Scientist: The target is a polymerase beta nucleotidyltransferase domain-containing protein from Nitrospirota: MKLTGIQMLQLDNFASRNNIRFIVLFGSQTQALSQEGSDYDIAVSLKGGKSFMSDFDVYSQILDGLSTILQIAYEKIDLTDLDNANILLRYEVTCRGKLLYGDELEYLELKSFAYRDYIDAKRLFDLERDLIGKRQKMILESLDKIISK

The starting nanobody, numbered sequentially along its chain, is: EVQLVESGGGLVQPGGSLRLSCAASGRTSNTYIMGWYRQAPGKGRELVAGINIAKDYIGYADSVKGRFTISRDNAKNTLYLQMNSLRPEDTAVYYCAFKIEDIDSSGITIETYWGQGTLVTVSS

Co-folded model of the target and the binder:
Amino acid sequence: MKLTGIQMLQLDNFASRNNIRFIVLFGSQTQALSQEGSDYDIAVSLKGGKSFMSDFDVYSQILDGLSTILQIAYEKIDLTDLDNANILLRYEVTCRGKLLYGDELEYLELKSFAYRDYIDAKRLFDLERDLIGKRQKMILESLDKIISK
Amino acid sequence: EVQLVESGGGLVQPGGSLRLSCAASGRTSNTYIMGWYRQAPGKGRELVAGINIAKDYIGYADSVKGRFTISRDNAKNTLYLQMNSLRPEDTAVYYCAFKIEDIDSSGITIETYWGQGTLVTVSS
Repeated sequence: MKLTGIQMLQLDNFASRNNIRFIVLFGSQTQALSQEGSDYDIAVSLKGGKSFMSDFDVYSQILDGLSTILQIAYEKIDLTDLDNANILLRYEVTCRGKLLYGDELEYLELKSFAYRDYIDAKRLFDLERDLIGKRQKMILESLDKIISK
Repeated sequence: EVQLVESGGGLVQPGGSLRLSCAASGRTSNTYIMGWYRQAPGKGRELVAGINIAKDYIGYADSVKGRFTISRDNAKNTLYLQMNSLRPEDTAVYYCAFKIEDIDSSGITIETYWGQGTLVTVSS
């Protein structure tokens, strides 16, 4: 997605008025092979740490602004609460997403924390996956010996 | 080109119930947000309850959670607000609003259509 200079100015003004900290495009629309007609995954963080999903009026205002500024139909926008995202989602958003609005230094800090948290958690996930895989391989080898016999 | 007509308001004692209806006519395709708002004398208009039809997401103002229920009739373009355990502070003119996306060659715009309102008075 490429924003015009007018859209960037509109987004800046909109985000400032709505106390938004970050707006990040992520998911399939950030990839070179994005499918036509696929939804746009947009993560939003508010200043002060409150979730915009807890207040429908704020949710609706954000959806309105993003739809009209970015020229994306309502039904094609999937809003994600970045402030309450789990470790894997935070990593996907910050490390693989495209920052549409927000202070770049603050975003680099968020990205660094998300990356560190992901790497720490990944070691546990990788260990679990490897242990499950070894057990499955042992089971398959045991079954193969039984069947071939 | 969209007209909304609210009904069901009236005078009710505290603790009572009312059911508001909002009938929509005209070009209502591409309606994504339906909501109830209210405006008390001397105050601004505030959201009471809303629904995003595309995502099946419903939200309520904190002051009405557990007492009010928003619903719609998919076939009839009608929005409802069931108001239970009414309080004097719920006294206001209640408006329904439909947000409709208009897509043409110049782009996407969002039009909000409002009804004329229905008065709810909760007398102590």

Colleague: Every structure and outcome here comes from computation, not laboratory measurement.

Scientist: What does N52W/A54R/G59L/K99N do to the starting design, our reference?

Colleague: It is expected to hurt badly, and no reliable pose emerges. In the reference, CDR2's Asn52 hydrogen-bonds to target Tyr59, while CDR3's Lys99 hydrogen-bonds to target Ser60 and forms a salt bridge with Asp64. Asparagine cannot supply that charge, and the bulkier CDR2 residues may crowd the interface.

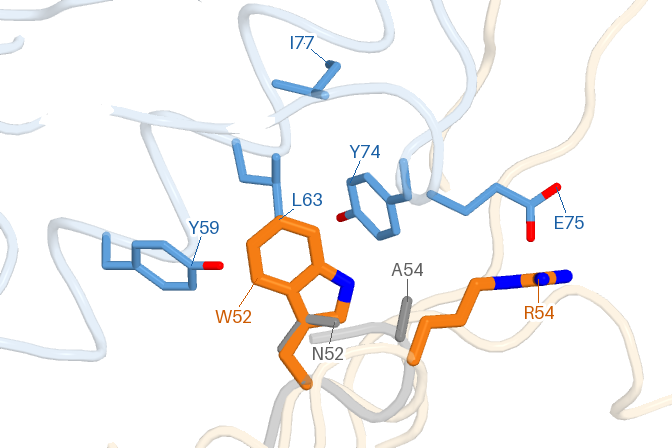
N52W and A54R on the earlier pose near target Tyr59, Tyr74 and Glu75, with old side chains gray, new ones orange and target residues blue. Only one of the repeated predictions is pictured each time, with dashes for its possible hydrogen bonds; only those that persist from model to model count as bonds in the text.

Scientist: And G50E/Y57F/G59T/K99R?

Colleague: Predicted binding is sharply reduced, with no dependable pose. The binder's Gly50 and Gly59 graze target Phe56, so side chains there may lack room. Phenylalanine also lacks the hydroxyl of CDR2's Tyr57, which hydrogen-bonds to the target's Met53 backbone. No single substitution can be blamed.

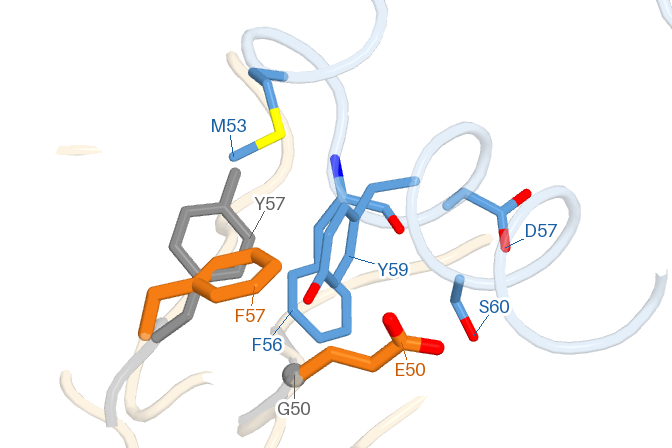
Y57F and G50E on the earlier pose, beside target Met53, Phe56 and Tyr59.

Scientist: What about I33T/K55R, in CDR1 and CDR2?

Colleague: The modelled interaction gets much weaker, and the placement is uncertain. Ile33 rests against target Phe56, and Lys55 forms salt bridges with target Asp39 and Asp78. Threonine offers less hydrophobic surface, and arginine keeps the charge in a different shape; either might matter here.

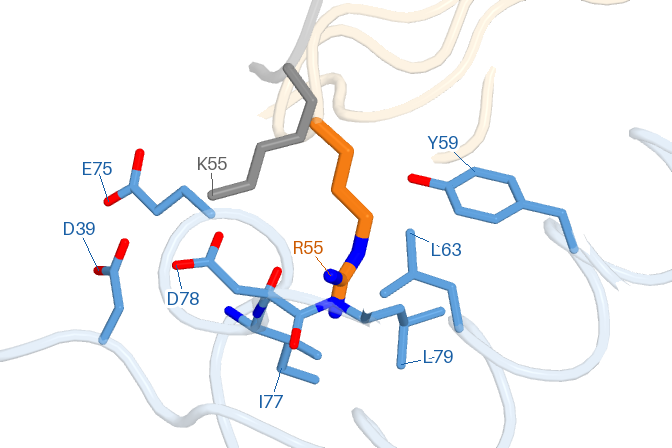
K55R on the earlier pose, near target Asp39, Glu75 and Asp78.

Scientist: How does E101W/I108V fare in CDR3?

Colleague: It is predicted to be strongly deleterious and has no convincing pose. Glu101 hydrogen-bonds to target Ser67 and the Tyr74 backbone, while Ile108 lies against the target's loop residues Gln71 and Ile72. Tryptophan may be too large for the first site, or valine too short for the second.

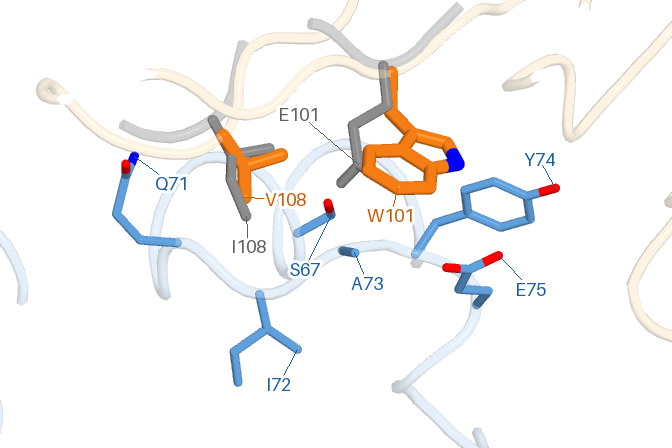
I108V and E101W with target Ser67, Gln71, Ile72 and Tyr74.

Scientist: Suppose we take Y32G/G50Q/N52L/I108G.

Colleague: Expect that to hurt greatly; the complex is left unresolved. The glycines remove the side chains that CDR1's Tyr32 sets against target Tyr74 and Ile108 sets against target Ile72. Leucine also cannot make Asn52's hydrogen bond, so several losses probably add up.

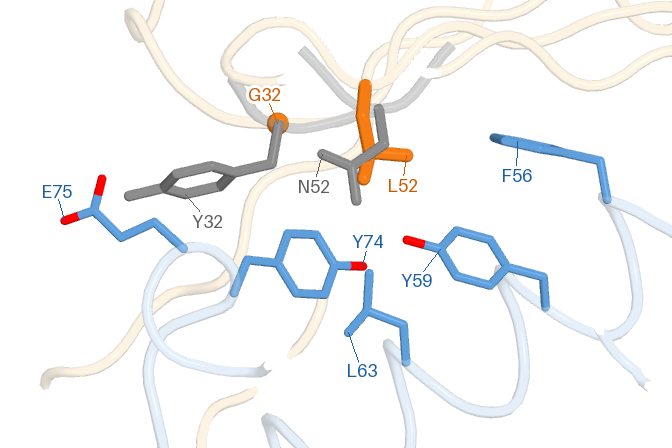
N52L and Y32G on the earlier pose, near target Tyr59 and Tyr74.

Scientist: What happens with just K55R/Y57F?

Colleague: Predicted binding falls steeply, without a trustworthy pose. Tyr57's ring contacts target Met53, Phe56 and Tyr59, and phenylalanine could do likewise. Perhaps this version of CDR2 depends on the hydroxyl or on lysine's geometry, though the contacts don't settle it.

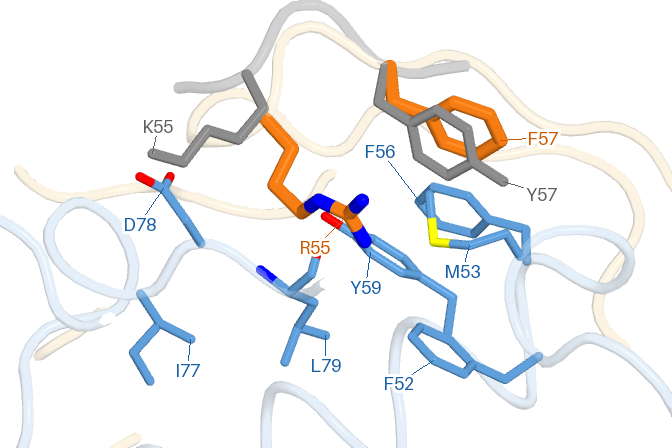
K55R and Y57F on the earlier pose, with target Met53, Phe56, Tyr59 and Asp78.

Scientist: And the pair I51W/E101Q?

Colleague: Predicted binding is greatly improved, making this candidate the reference. Gln101 gives up the hydrogen bond to target Ser67, but keeps the one to the Tyr74 backbone and now also packs against that residue. Framework Tyr37 gains a hydrogen bond to target Asp57.

Removing a negative charge may suit a surface carrying Asp64 and Glu75. CDR2's Trp51 only brushes target Phe56, as isoleucine did, but could act indirectly, so the credit stays with the pair.

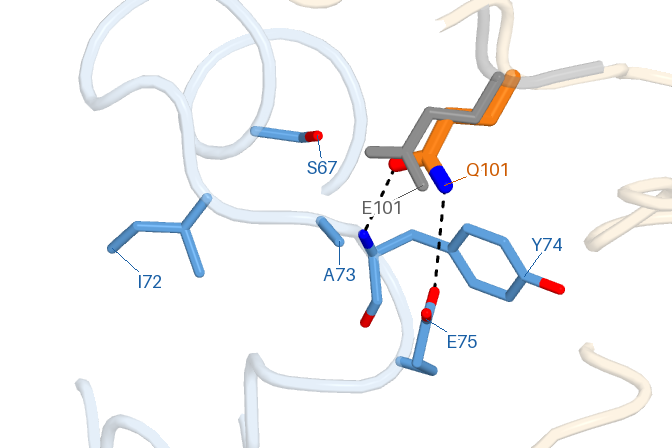
E101Q beside target Ser67, Ala73, Tyr74 and Glu75.

Scientist: What does T31V/G50T do on that background?

Colleague: The modelled interaction weakens drastically, leaving no clear pose. CDR1's Thr31 only skims target Tyr74, and Gly50 skims target Phe56, so little direct contact is at stake. A branched side chain at 50 may simply not fit.

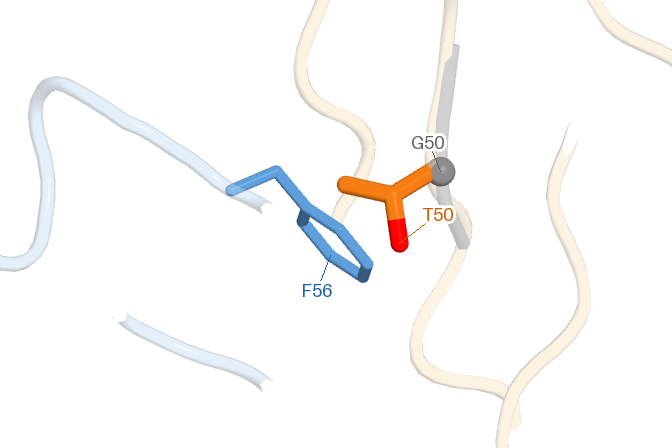
G50T on the earlier pose, next to target Phe56.

Scientist: How about N52V/K99Y/S106Y/T109S?

Colleague: That is expected to hurt severely, and the binder has no reliable placement. Valine cannot hydrogen-bond to target Tyr59 as Asn52 does, and tyrosine cannot replace Lys99's salt bridge to target Asp64. Those are likelier causes than the substitutions at CDR3's Ser106 and Thr109, which hardly reach the target.

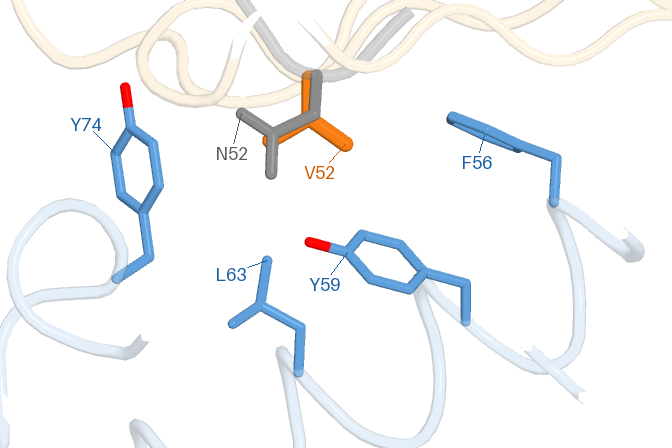
N52V among target Phe56, Tyr59, Leu63 and Tyr74.

Scientist: What comes of T31R/T109I?

Colleague: It is predicted to be roughly neutral, so the reference stays. Arg31 gains a salt bridge to target Glu75 and a hydrogen bond from its own backbone to Tyr74, and Gln101 reaches target Ser67. However, Ile109 makes no lasting contact, and Ile33 leaves target Ser60. The gains may be offset, or an exposed salt bridge may be worth little.

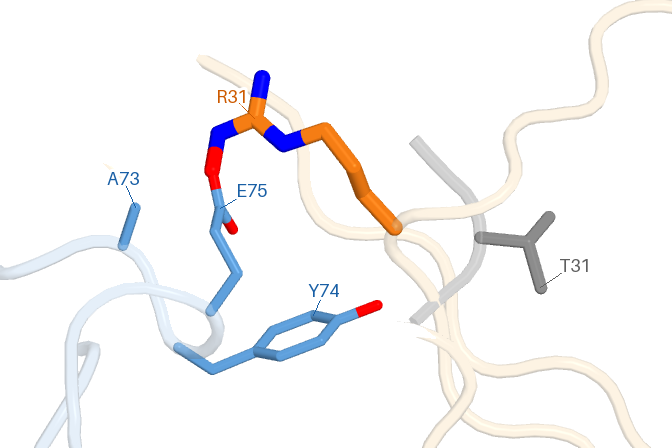
T31R near target Ala73, Tyr74 and Glu75, with the old binder laid onto the new pose.

Scientist: And W51Q/N52L/A54V/I108Y?

Colleague: Predicted binding is much reduced, and no pose is convincing. Besides losing Asn52's polar group, this candidate enlarges Ala54, which sits against target Tyr74 and Glu75. It also puts a ring where Ile108 fits along target Gln71, Ile72 and Ala73. Crowding is plausible at either site.

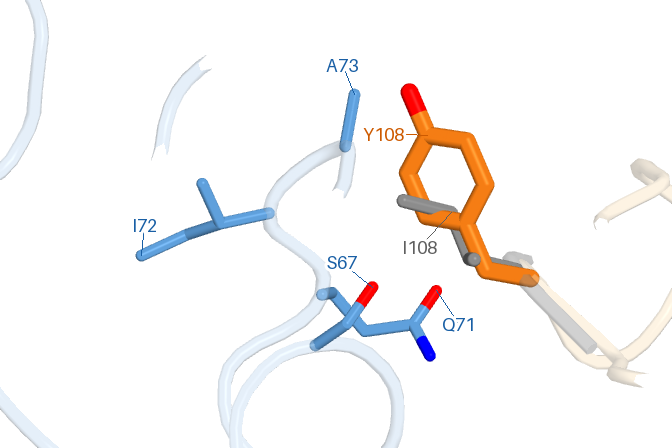
I108Y beside target Ser67, Gln71, Ile72 and Ala73.

Scientist: What is the effect of Y57E/K99E?

Colleague: The pair is predicted to be highly deleterious, with no settled pose. Glu57 would trade an aromatic ring for a charge against the target's hydrophobic Met53 and Phe56. Glu99 would face target Asp64, probably turning attraction into repulsion.

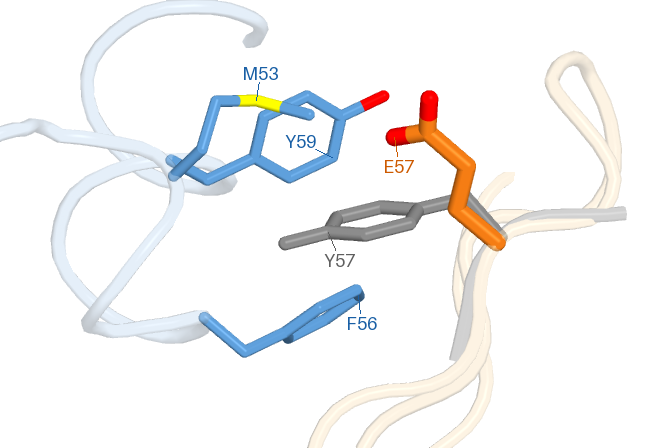
Y57E on the earlier pose, facing target Met53, Phe56 and Tyr59.

Scientist: And if we use G50V/W51L/N52V/Q101M?

Colleague: The modelled interaction becomes far weaker, its geometry uncertain. Val52 and Met101 lack the amides that can hydrogen-bond to target Tyr59 and the Tyr74 backbone, while Val50 adds bulk near target Phe56. These sites may need polarity or space more than extra hydrophobic surface.

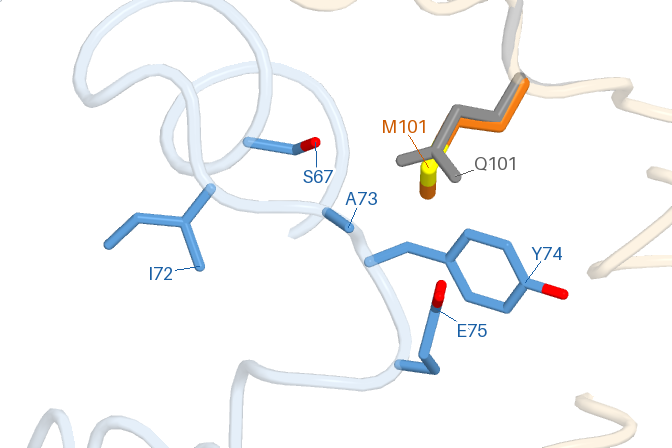
Q101M on the earlier pose, near target Ser67, Ala73 and Tyr74.

Scientist: Where does Y32I/A54P leave us?

Colleague: It is expected to help, and becomes the reference. Ile32 still meets target Tyr74 but gives up tyrosine's contact with Leu63 and hydrogen bond to Asp64. Pro54 keeps alanine's contact with target Glu75, though not with Tyr74. The binder's Ile33 and Ile110 now reach Tyr74, and Asn52 reaches target Phe56, while Lys99 loses its bond to target Ser60.

Closer packing around Tyr74, or proline stiffening CDR2, could explain the gain.

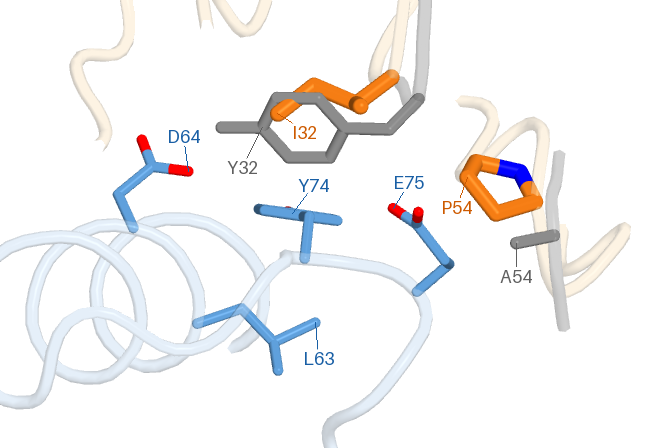
Y32I and A54P with target Leu63, Asp64, Tyr74 and Glu75.

Scientist: What about I32Q/G50A?

Colleague: Predicted binding drops markedly. Gln32 still touches target Tyr74, Ala50 now presses on target Phe56, and Gln101 adds contact with target Ala73, so the contacts don't explain it. Glutamine may be a poorer partner for the ring, or even a methyl at 50 may strain the fit.

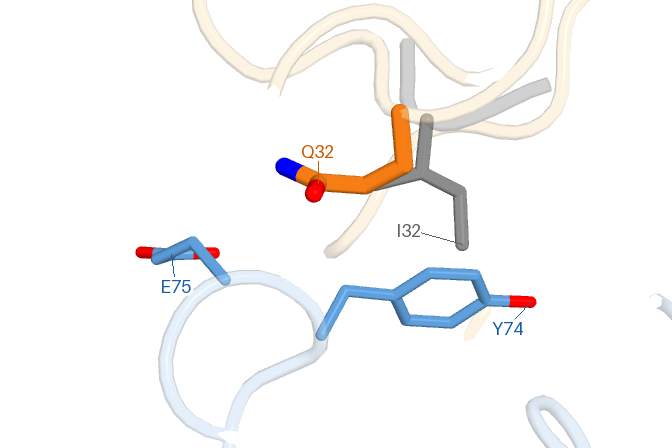
I32Q beside target Tyr74 and Glu75.

Scientist: How does I33T/N52D/K55R/Y57F do?

Colleague: The modelled interaction gets stronger, and this becomes the reference. Asp52 keeps the hydrogen bond to target Tyr59, adds one to Tyr74 and packs against both. Arg55 leaves lysine's partners, target Glu75 and Asp78, to lie against Leu63 and Tyr74 and hydrogen-bond to the Tyr74 and Ile77 backbones.

Phe57 retains the ring contacts without the bond to target Met53. Thr33 stays on target Phe56 but leaves Tyr74, and Lys99 regains target Ser60. I33T, K55R and Y57F all appeared in much weaker candidates, so their effects seem to depend on context, perhaps on Asp52 or the substitutions already kept.

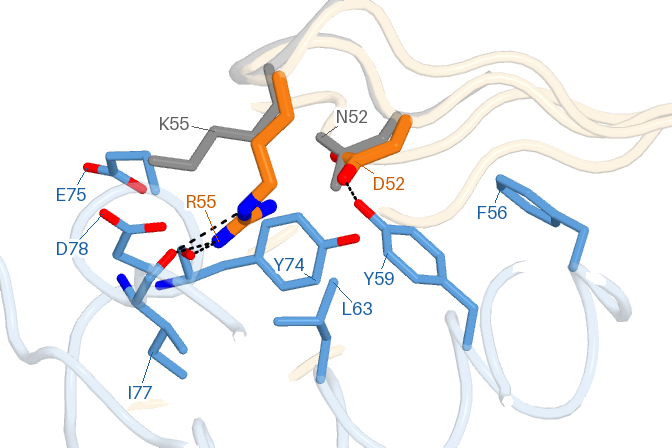
K55R and N52D among target Tyr59, Leu63, Tyr74 and Ile77.

Scientist: And I32Y/P54A, restoring the starting residues there?

Colleague: That is predicted to be deleterious, so the reference stands. Tyr32 recovers its hydrogen bond to target Asp64, and Ala54 touches target Tyr74 and Glu75 just as proline does. The added contacts don't account for the decline, which may reflect shape or loop rigidity. It supports Ile32 and Pro54 as a pair.

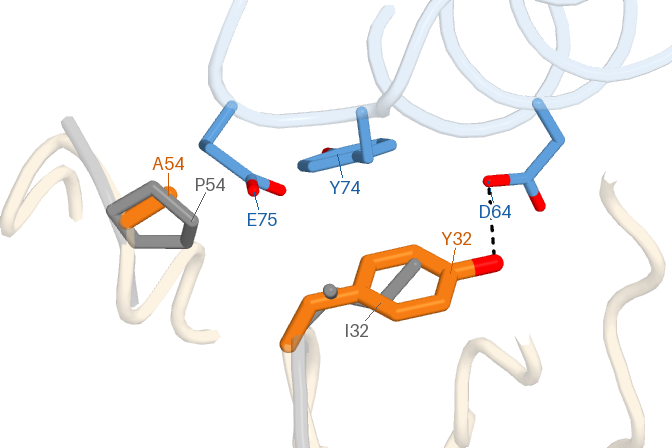
I32Y and P54A near target Asp64, Tyr74 and Glu75.

Scientist: Which design is best overall?

Colleague: The one carrying Y32I/I33T/I51W/N52D/A54P/K55R/Y57F/E101Q, with a confidently modelled interface and predicted binding far above the start: EVQLVESGGGLVQPGGSLRLSCAASGRTSNTITMGWYRQAPGKGRELVAGWDIPRDFIGYADSVKGRFTISRDNAKNTLYLQMNSLRPEDTAVYYCAFKIQDIDSSGITIETYWGQGTLVTVSS

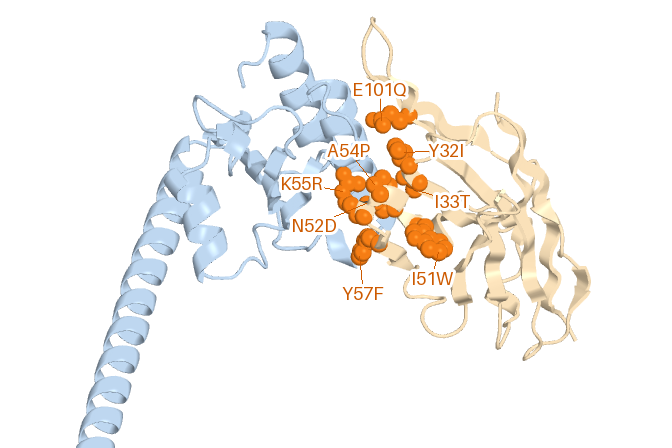
The final complex, target pale blue and binder pale orange, with side chains that differ from the start as orange spheres.

Scientist: So what does this target want from a binder?

Colleague: The predictions favor covering two aromatic patches. Around target Phe56 and Tyr59, they favor a ring at binder position 57 and a small hydrogen-bonding residue at 52, supported by Thr33 and framework Leu47. Around target Tyr74, they favor Ile32 with Pro54, neutral, polar Gln101 as introduced with Trp51, and Arg55 when Asp52 accompanies it.

They also favor keeping binder Lys99 opposite target Asp64, Tyr37 bonded to target Asp57, Ile108 against the target's Gln71 and Ile72, and Ile110 against its Asp64 and Thr68.

They disfavor any side chain at binder position 50, hydrophobic residues at 52, and replacing Lys99 or Ile108. Each of those substitutions comes with others, however, so these warnings are patterns rather than isolated effects.